# Designing a minibinder against HdeA, round by round

The target is the probable acid stress chaperone HdeA: MKKHCLMMAAVSLAALSTLAQAADTKQPVSQWTCEDFLAVDDSFKPTAVGLGEVVNKSGKVEDAVLDVDGVEKITPLIVTACEKDQKTSFVQKLKEEWSKVKKDA

The starting design is an 89-residue minibinder: MSLEQMMIMFAKFVEKVYKDKMNKKTKKDVGKIRLDLLDKVLKVKDIEEKKKLFYEASEEILNLFKSKGIDVDEKEHYEKLEEFLNEFN

A model of the two together, with the target as the first chain:
Amino acid sequence: MKKHCLMMAAVSLAALSTLAQAADTKQPVSQWTCEDFLAVDDSFKPTAVGLGEVVNKSGKVEDAVLDVDGVEKITPLIVTACEKDQKTSFVQKLKEEWSKVKKDA
Amino acid sequence: MSLEQMMIMFAKFVEKVYKDKMNKKTKKDVGKIRLDLLDKVLKVKDIEEKKKLFYEASEEILNLFKSKGIDVDEKEHYEKLEEFLNEFN
């Protein structure tokens, strides 16, 4: 079970790497579609929204203040919006939803 | 390592330790802890201060589960946390 079973294990590792790419560390949030956002675990969705806000303000990240309460309020709204339009850019959809909620920045 | 990468890797650490222990309420509470962590880390440039913030957030999560009477493997928690923090080097 030593050397030749390593070939089977290597194939399994390649398959795991492929499965892990869709909503994982290989795609920056700036490149996510709404479909990618919907696929992340619910516990991570508010953090993903916060990261998307940072991306949308990228030129001023060092001065950015994250509106934690606003992110929590917008997260269910962005989920609903993304469900209706899954192929569009997540950060663009987030920018649109922010305009409706009117953050003060 | 980018802030985005740090946050994603921290989430993976949490999943490794807690993935089958979360319900809808604890997912929401964990989500709030991670969001507050993101806000704090955004304001810090020093890597040692960032590590401290991640460590503190991990303890908030541990205490969250303990306060709900959920059985937690503390040894695994700190072992995986150390693995995560070593990625910052």

The site is largely helical, with hydrophobic target residues such as F44, L51, L66 and V68 bordered by acidic D24, D41 and E72. The binder meets it with helix 1 and helix 2. Every structure here, and every gain, loss or tie, is computed rather than measured.

## Round 1: K12R and D39E

These substitutions leave predicted affinity essentially unchanged, and the starting design remains the running best. In helix 1, R12 loses the lysine's salt bridge to target D24, suggesting that this bridge is dispensable. In helix 2, E39 rests against target L66 and V68 as the aspartate does.

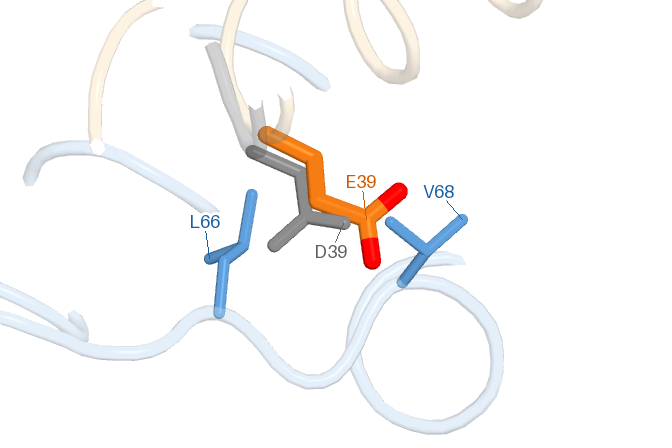
Binder D39E beside target L66 and V68, with the old side chain gray, the new one orange and target residues blue. These views use one predicted model apiece and draw its polar contacts as dashes; the text follows the consensus of the predictions, so the two can differ.

## Round 2: Q5K and L35A

With this pair, predicted affinity falls sharply, and no reliable complex emerges. Binder Q5 only grazes target T25, whereas L35 in helix 2 sits against target P46, V68 and V71. Emptying that hydrophobic patch is the likelier cause.

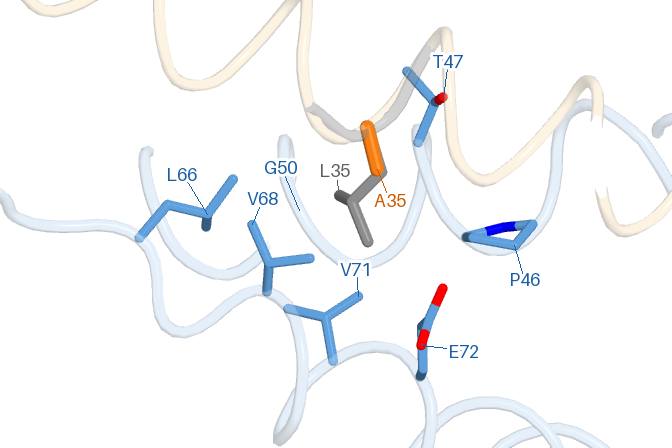
L35A overlaid on the earlier pose, near target P46, V68 and V71.

## Round 3: E4R and I8V

The modelled interface deteriorates severely after these helix 1 substitutions, leaving the binder's placement uncertain. Binder E4 normally hydrogen-bonds to the backbone of target V29, and I8 covers target F44. Reversing the charge could disrupt the first contact, and shortening the side chain could loosen the second.

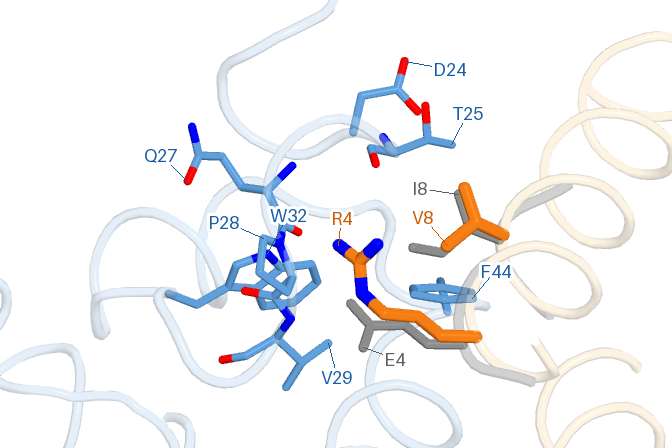
E4R and I8V overlaid on the earlier pose, near target P28, V29 and F44.

## Round 4: E4M, I8Y, K32P and R34M

This variant is predicted to bind far more weakly, with no dependable pose. The methionines cannot reproduce the side-chain hydrogen bonding of binder E4 and R34, and proline may distort helix 2. No single substitution can be blamed.

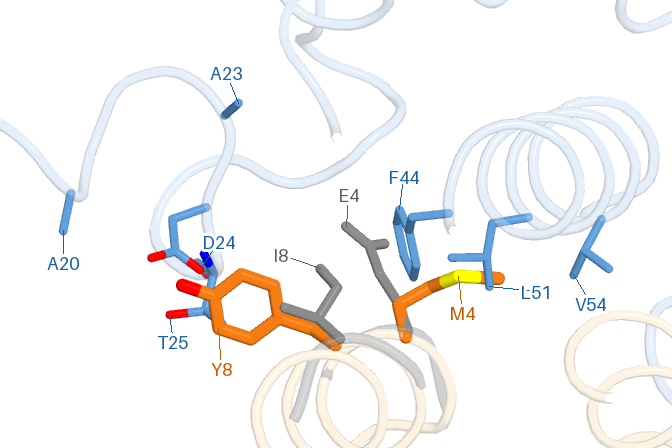
E4M and I8Y overlaid on the earlier pose, near target D24, F44 and L51.

## Round 5: E15L and K32R

Predicted affinity rises, and this pair joins the running best. Binder K32 simply lies against target E72, but R32 forms salt bridges with D69 and E72 and touches V68. Arginine's broad charged group plausibly suits this acidic edge. In helix 1, L15 packs against target L19 and D41, replacing a glutamate that sat near D41's like charge. Either change may contribute.

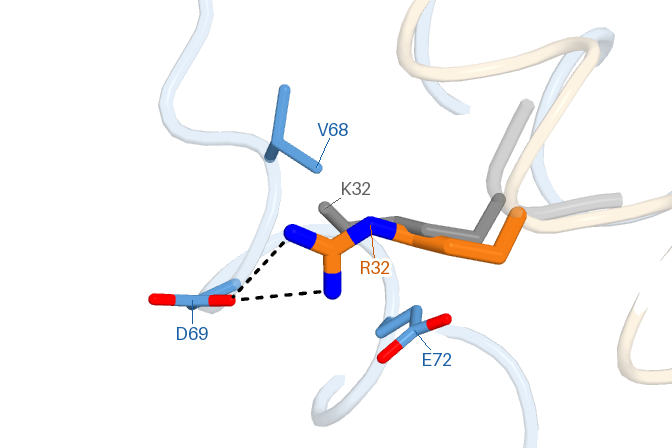
K32R beside target V68, D69 and E72.

## Round 6: Q5V, M22F, R34H and L38F

These substitutions make little difference to predicted affinity and are not kept. Binder F38 retains the leucine's contacts with target G50, L51 and L66 and adds T47 and V54, so a larger hydrophobic group seems to fit. H34 trades a hydrogen bond to target S43 for a backbone bond with T47. Binder positions 5 and 22 stay peripheral.

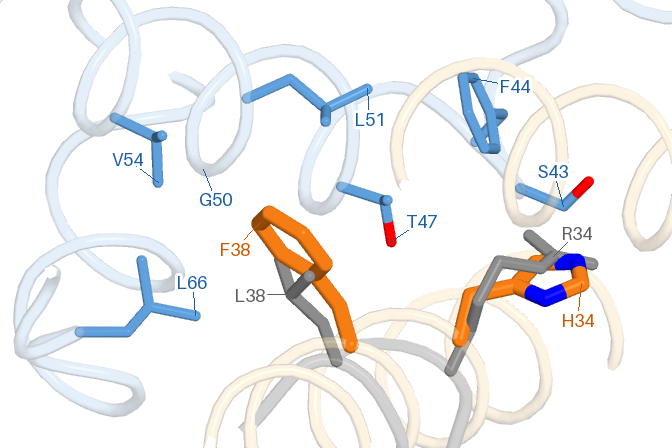
L38F and R34H among target S43, F44, T47, L51 and L66.

## Round 7: I8Y and A11R

This pair is expected to hurt badly, and the binder finds no convincing position. Binder I8 and A11 both lie against target F44, as does R34 from helix 2. Two larger side chains may crowd that space.

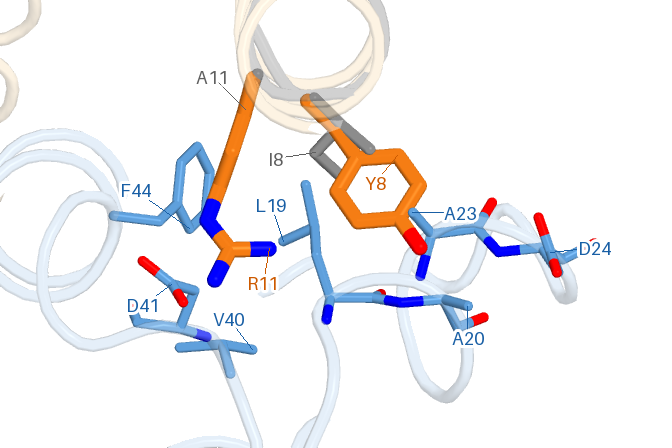
I8Y and A11R overlaid on the earlier pose, near target A23, D41 and F44.

## Round 8: I8T and R32Y

Here predicted affinity falls steeply. Small, polar T8 largely gives up the isoleucine's packing on target A23 and F44. Y32 still touches target V68 and E72 but cannot form salt bridges. Both hydrophobic cover and charge pairing are lost, and either could matter.

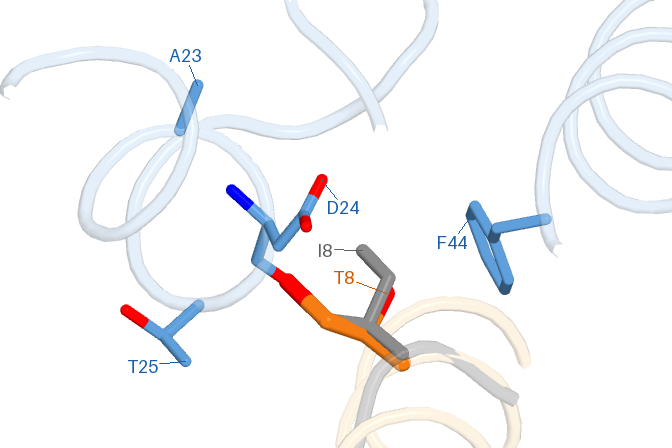
I8T near target A23, D24 and F44.

## Round 9: I8Y, A11R, R34M and L42I

The modelled interface improves, and all four substitutions enter the running best. Binder Y8 spreads across target T25, K26, W32 and F44 and hydrogen-bonds to the Q27 backbone. R11 packs against target F44 and takes over the D41 salt bridge from binder K27. In helix 2, M34 keeps contact with target F44, while I42 touches V54 and A64 in place of V54, V61 and L66.

I8Y and A11R alone fare badly in round 7, so R34M, L42I or both make the difference. Perhaps removing R34 relieves crowding or repulsion with R11.

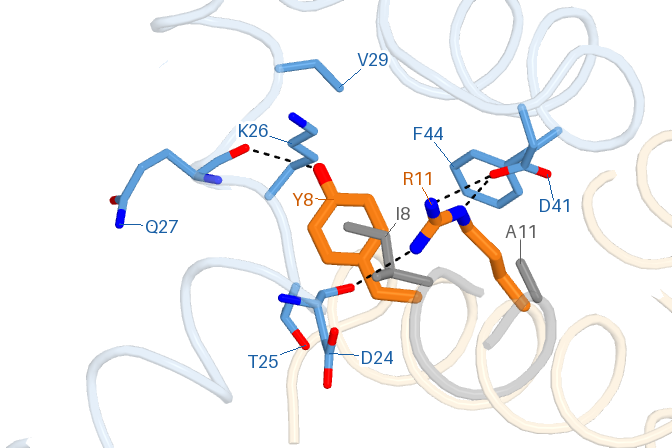
I8Y and A11R among target T25, K26, Q27, D41 and F44.

## Round 10: K12R, G31P, L38R and D39S

Predicted affinity drops drastically, and the pose becomes unreliable. Binder R38 brings charge to the nonpolar patch at target G50, L51 and L66, while P31 may bend helix 2. Both are plausible culprits, and S39 could also lose packing.

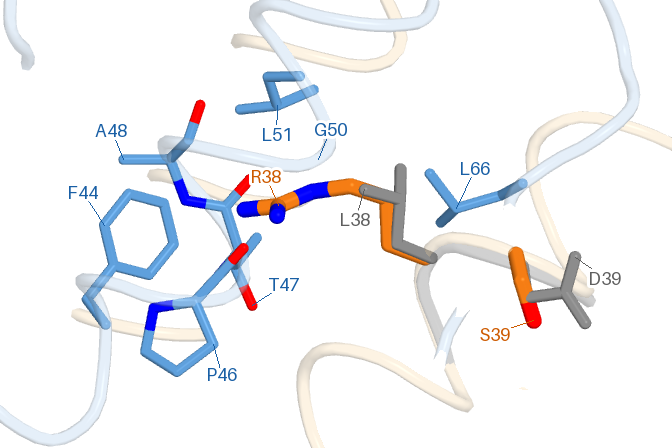
L38R and D39S overlaid on the earlier pose, near target G50, L51 and L66.

## Round 11: E4D and R11A

The binder is predicted to bind more weakly with this pair. Shorter D4 keeps the hydrogen bond to target V29 but no longer reaches V55. A11 loses the salt bridge to target D41, and although binder K27 resumes it, that apparently does not offset the losses.

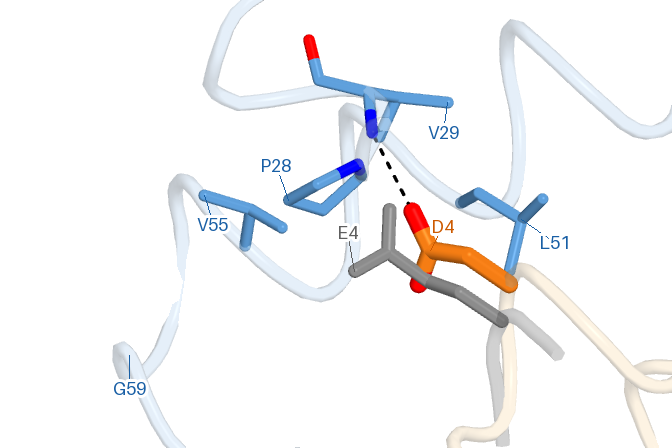
E4D near target P28, V29, L51 and V55.

## Round 12: M22F and L38R

The modelled interface deteriorates greatly, with no trustworthy pose. M22F, in a binder loop near target S43, is part of the neutral round 6. Suspicion therefore falls on L38R, which again puts charge against target L51 and L66.

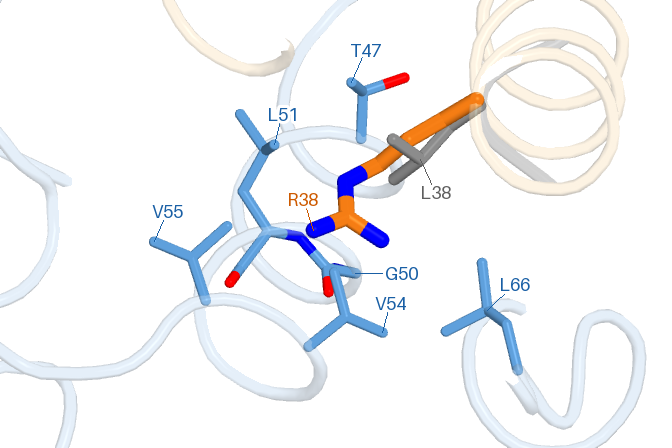
L38R overlaid on the earlier pose, near target G50, L51 and L66.

## Round 13: K12R and D39V

Predicted affinity falls with these substitutions. Binder position 12 only brushes target D24 either way. V39, however, loses the aspartate's packing on target L66 and V68, and neighboring L38 also leaves L66. Since glutamate preserves the packing in round 1, shape may matter more here than hydrophobicity.

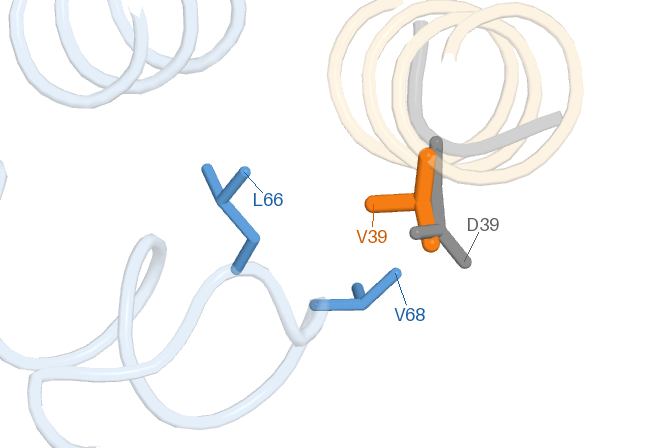
D39V beside target L66 and V68.

## Round 14: Y8E and R11Y

These substitutions are expected to hurt. Binder E8 abandons the tyrosine's broad contacts and merely grazes acidic target D24. Y11 hydrogen-bonds to target D41 and S43 and keeps F44, but gives up the salt bridge. Those new bonds seem insufficient compensation.

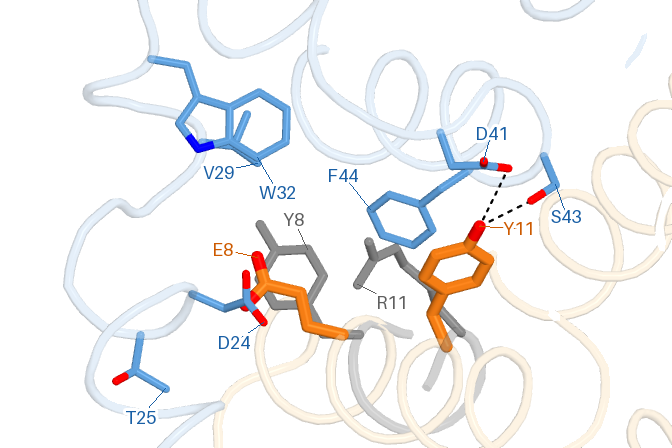
Y8E and R11Y near target D24, W32, D41, S43 and F44.

## Round 15: E4D, L15F, R32Y and L35E

This variant is predicted to bind much more weakly, and its placement is unresolved. Binder E35 would put charge against target P46, V68 and V71, and Y32 cannot form the arginine's salt bridges. Both echo earlier losses, though the other substitutions may contribute.

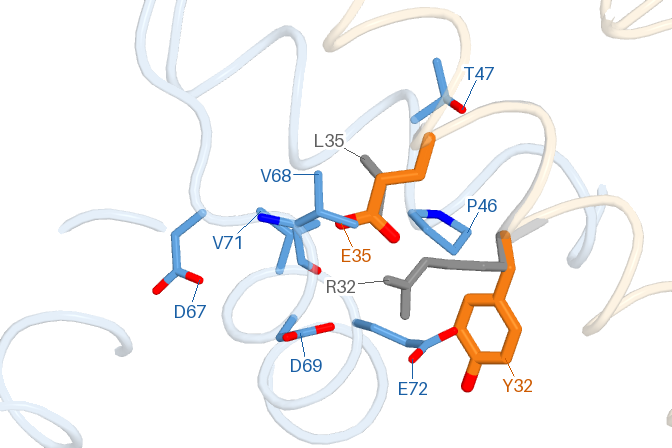
L35E and R32Y overlaid on the earlier pose, near target P46, V68, D69 and E72.

## Round 16: E4D, Y8F, R11I and D39K

A large fall in predicted affinity follows. Lacking a hydroxyl, binder F8 loses the hydrogen bond to target Q27 and shifts toward V29 and L51. I11 loses the bridge to target D41, D4 leaves L51 and V55, and K39 preserves the aspartate's packing. Binder V14, L15 and V30 gain contact with target F44, but apparently cannot replace the lost anchors.

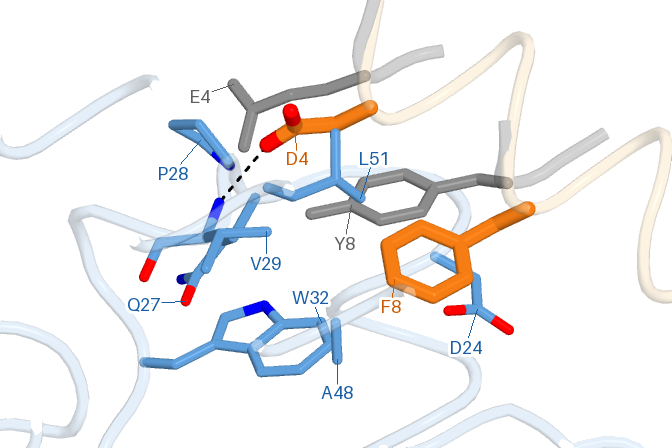
Y8F and E4D among target Q27, P28, V29, W32 and L51.

## Round 17: L3M and R32Q

The modelled interface deteriorates with this pair. In helix 1, M3 loses the leucine's packing on target L51 and V61. Neutral Q32 hydrogen-bonds to target E72 but forfeits the salt bridges. Either loss could explain the result.

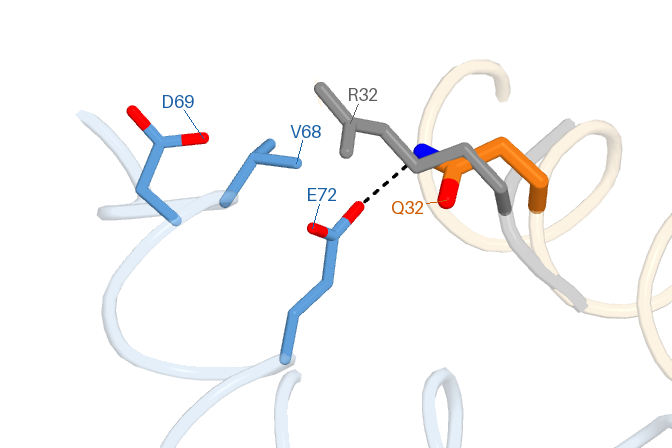
R32Q beside target V68, D69 and E72.

## What the predictions favor

The best design overall comes from round 9 and carries I8Y, A11R, E15L, K32R, R34M and L42I. It is predicted to bind far more tightly than the start, with a confidently modelled interface.

Its sequence is: MSLEQMMYMFRKFVLKVYKDKMNKKTKKDVGRIMLDLLDKVIKVKDIEEKKKLFYEASEEILNLFKSKGIDVDEKEHYEKLEEFLNEFN

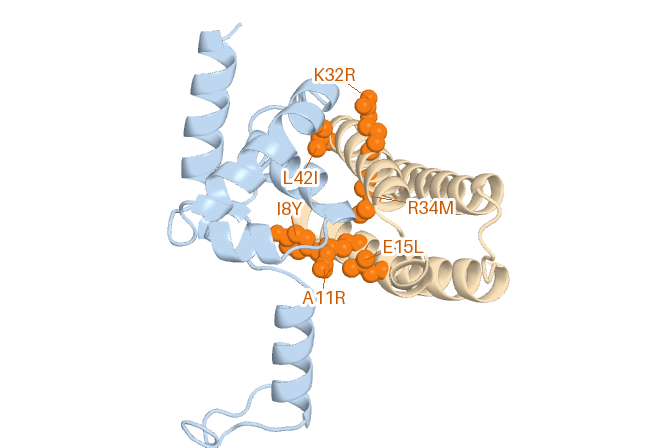
The final complex, with the target pale blue, the binder pale orange and side chains that differ from the start as orange spheres.

Because substitutions come in groups, individual preferences are inferences. In helix 1, the predictions favor leucine at binder position 3 against target L51, glutamate at 4 for the V29 backbone, and tyrosine at 8 to cover W32 and F44 while bonding to Q27. They favor arginine at 11 for target D41, with uncharged leucine nearby at 15. Y8 and R11 pay off only in the company of M34 and I42.

In helix 2, they favor arginine at binder position 32 for target D69 and E72, and substantial hydrophobic side chains at 35 and 38 for the surface spanning P46, L51, L66 and V68. Aspartate or glutamate suits binder position 39 better than valine appears to.

They argue against charge at binder positions 35 and 38, small side chains at 8 and 35, loss of either arginine anchor, and probably proline within helix 2.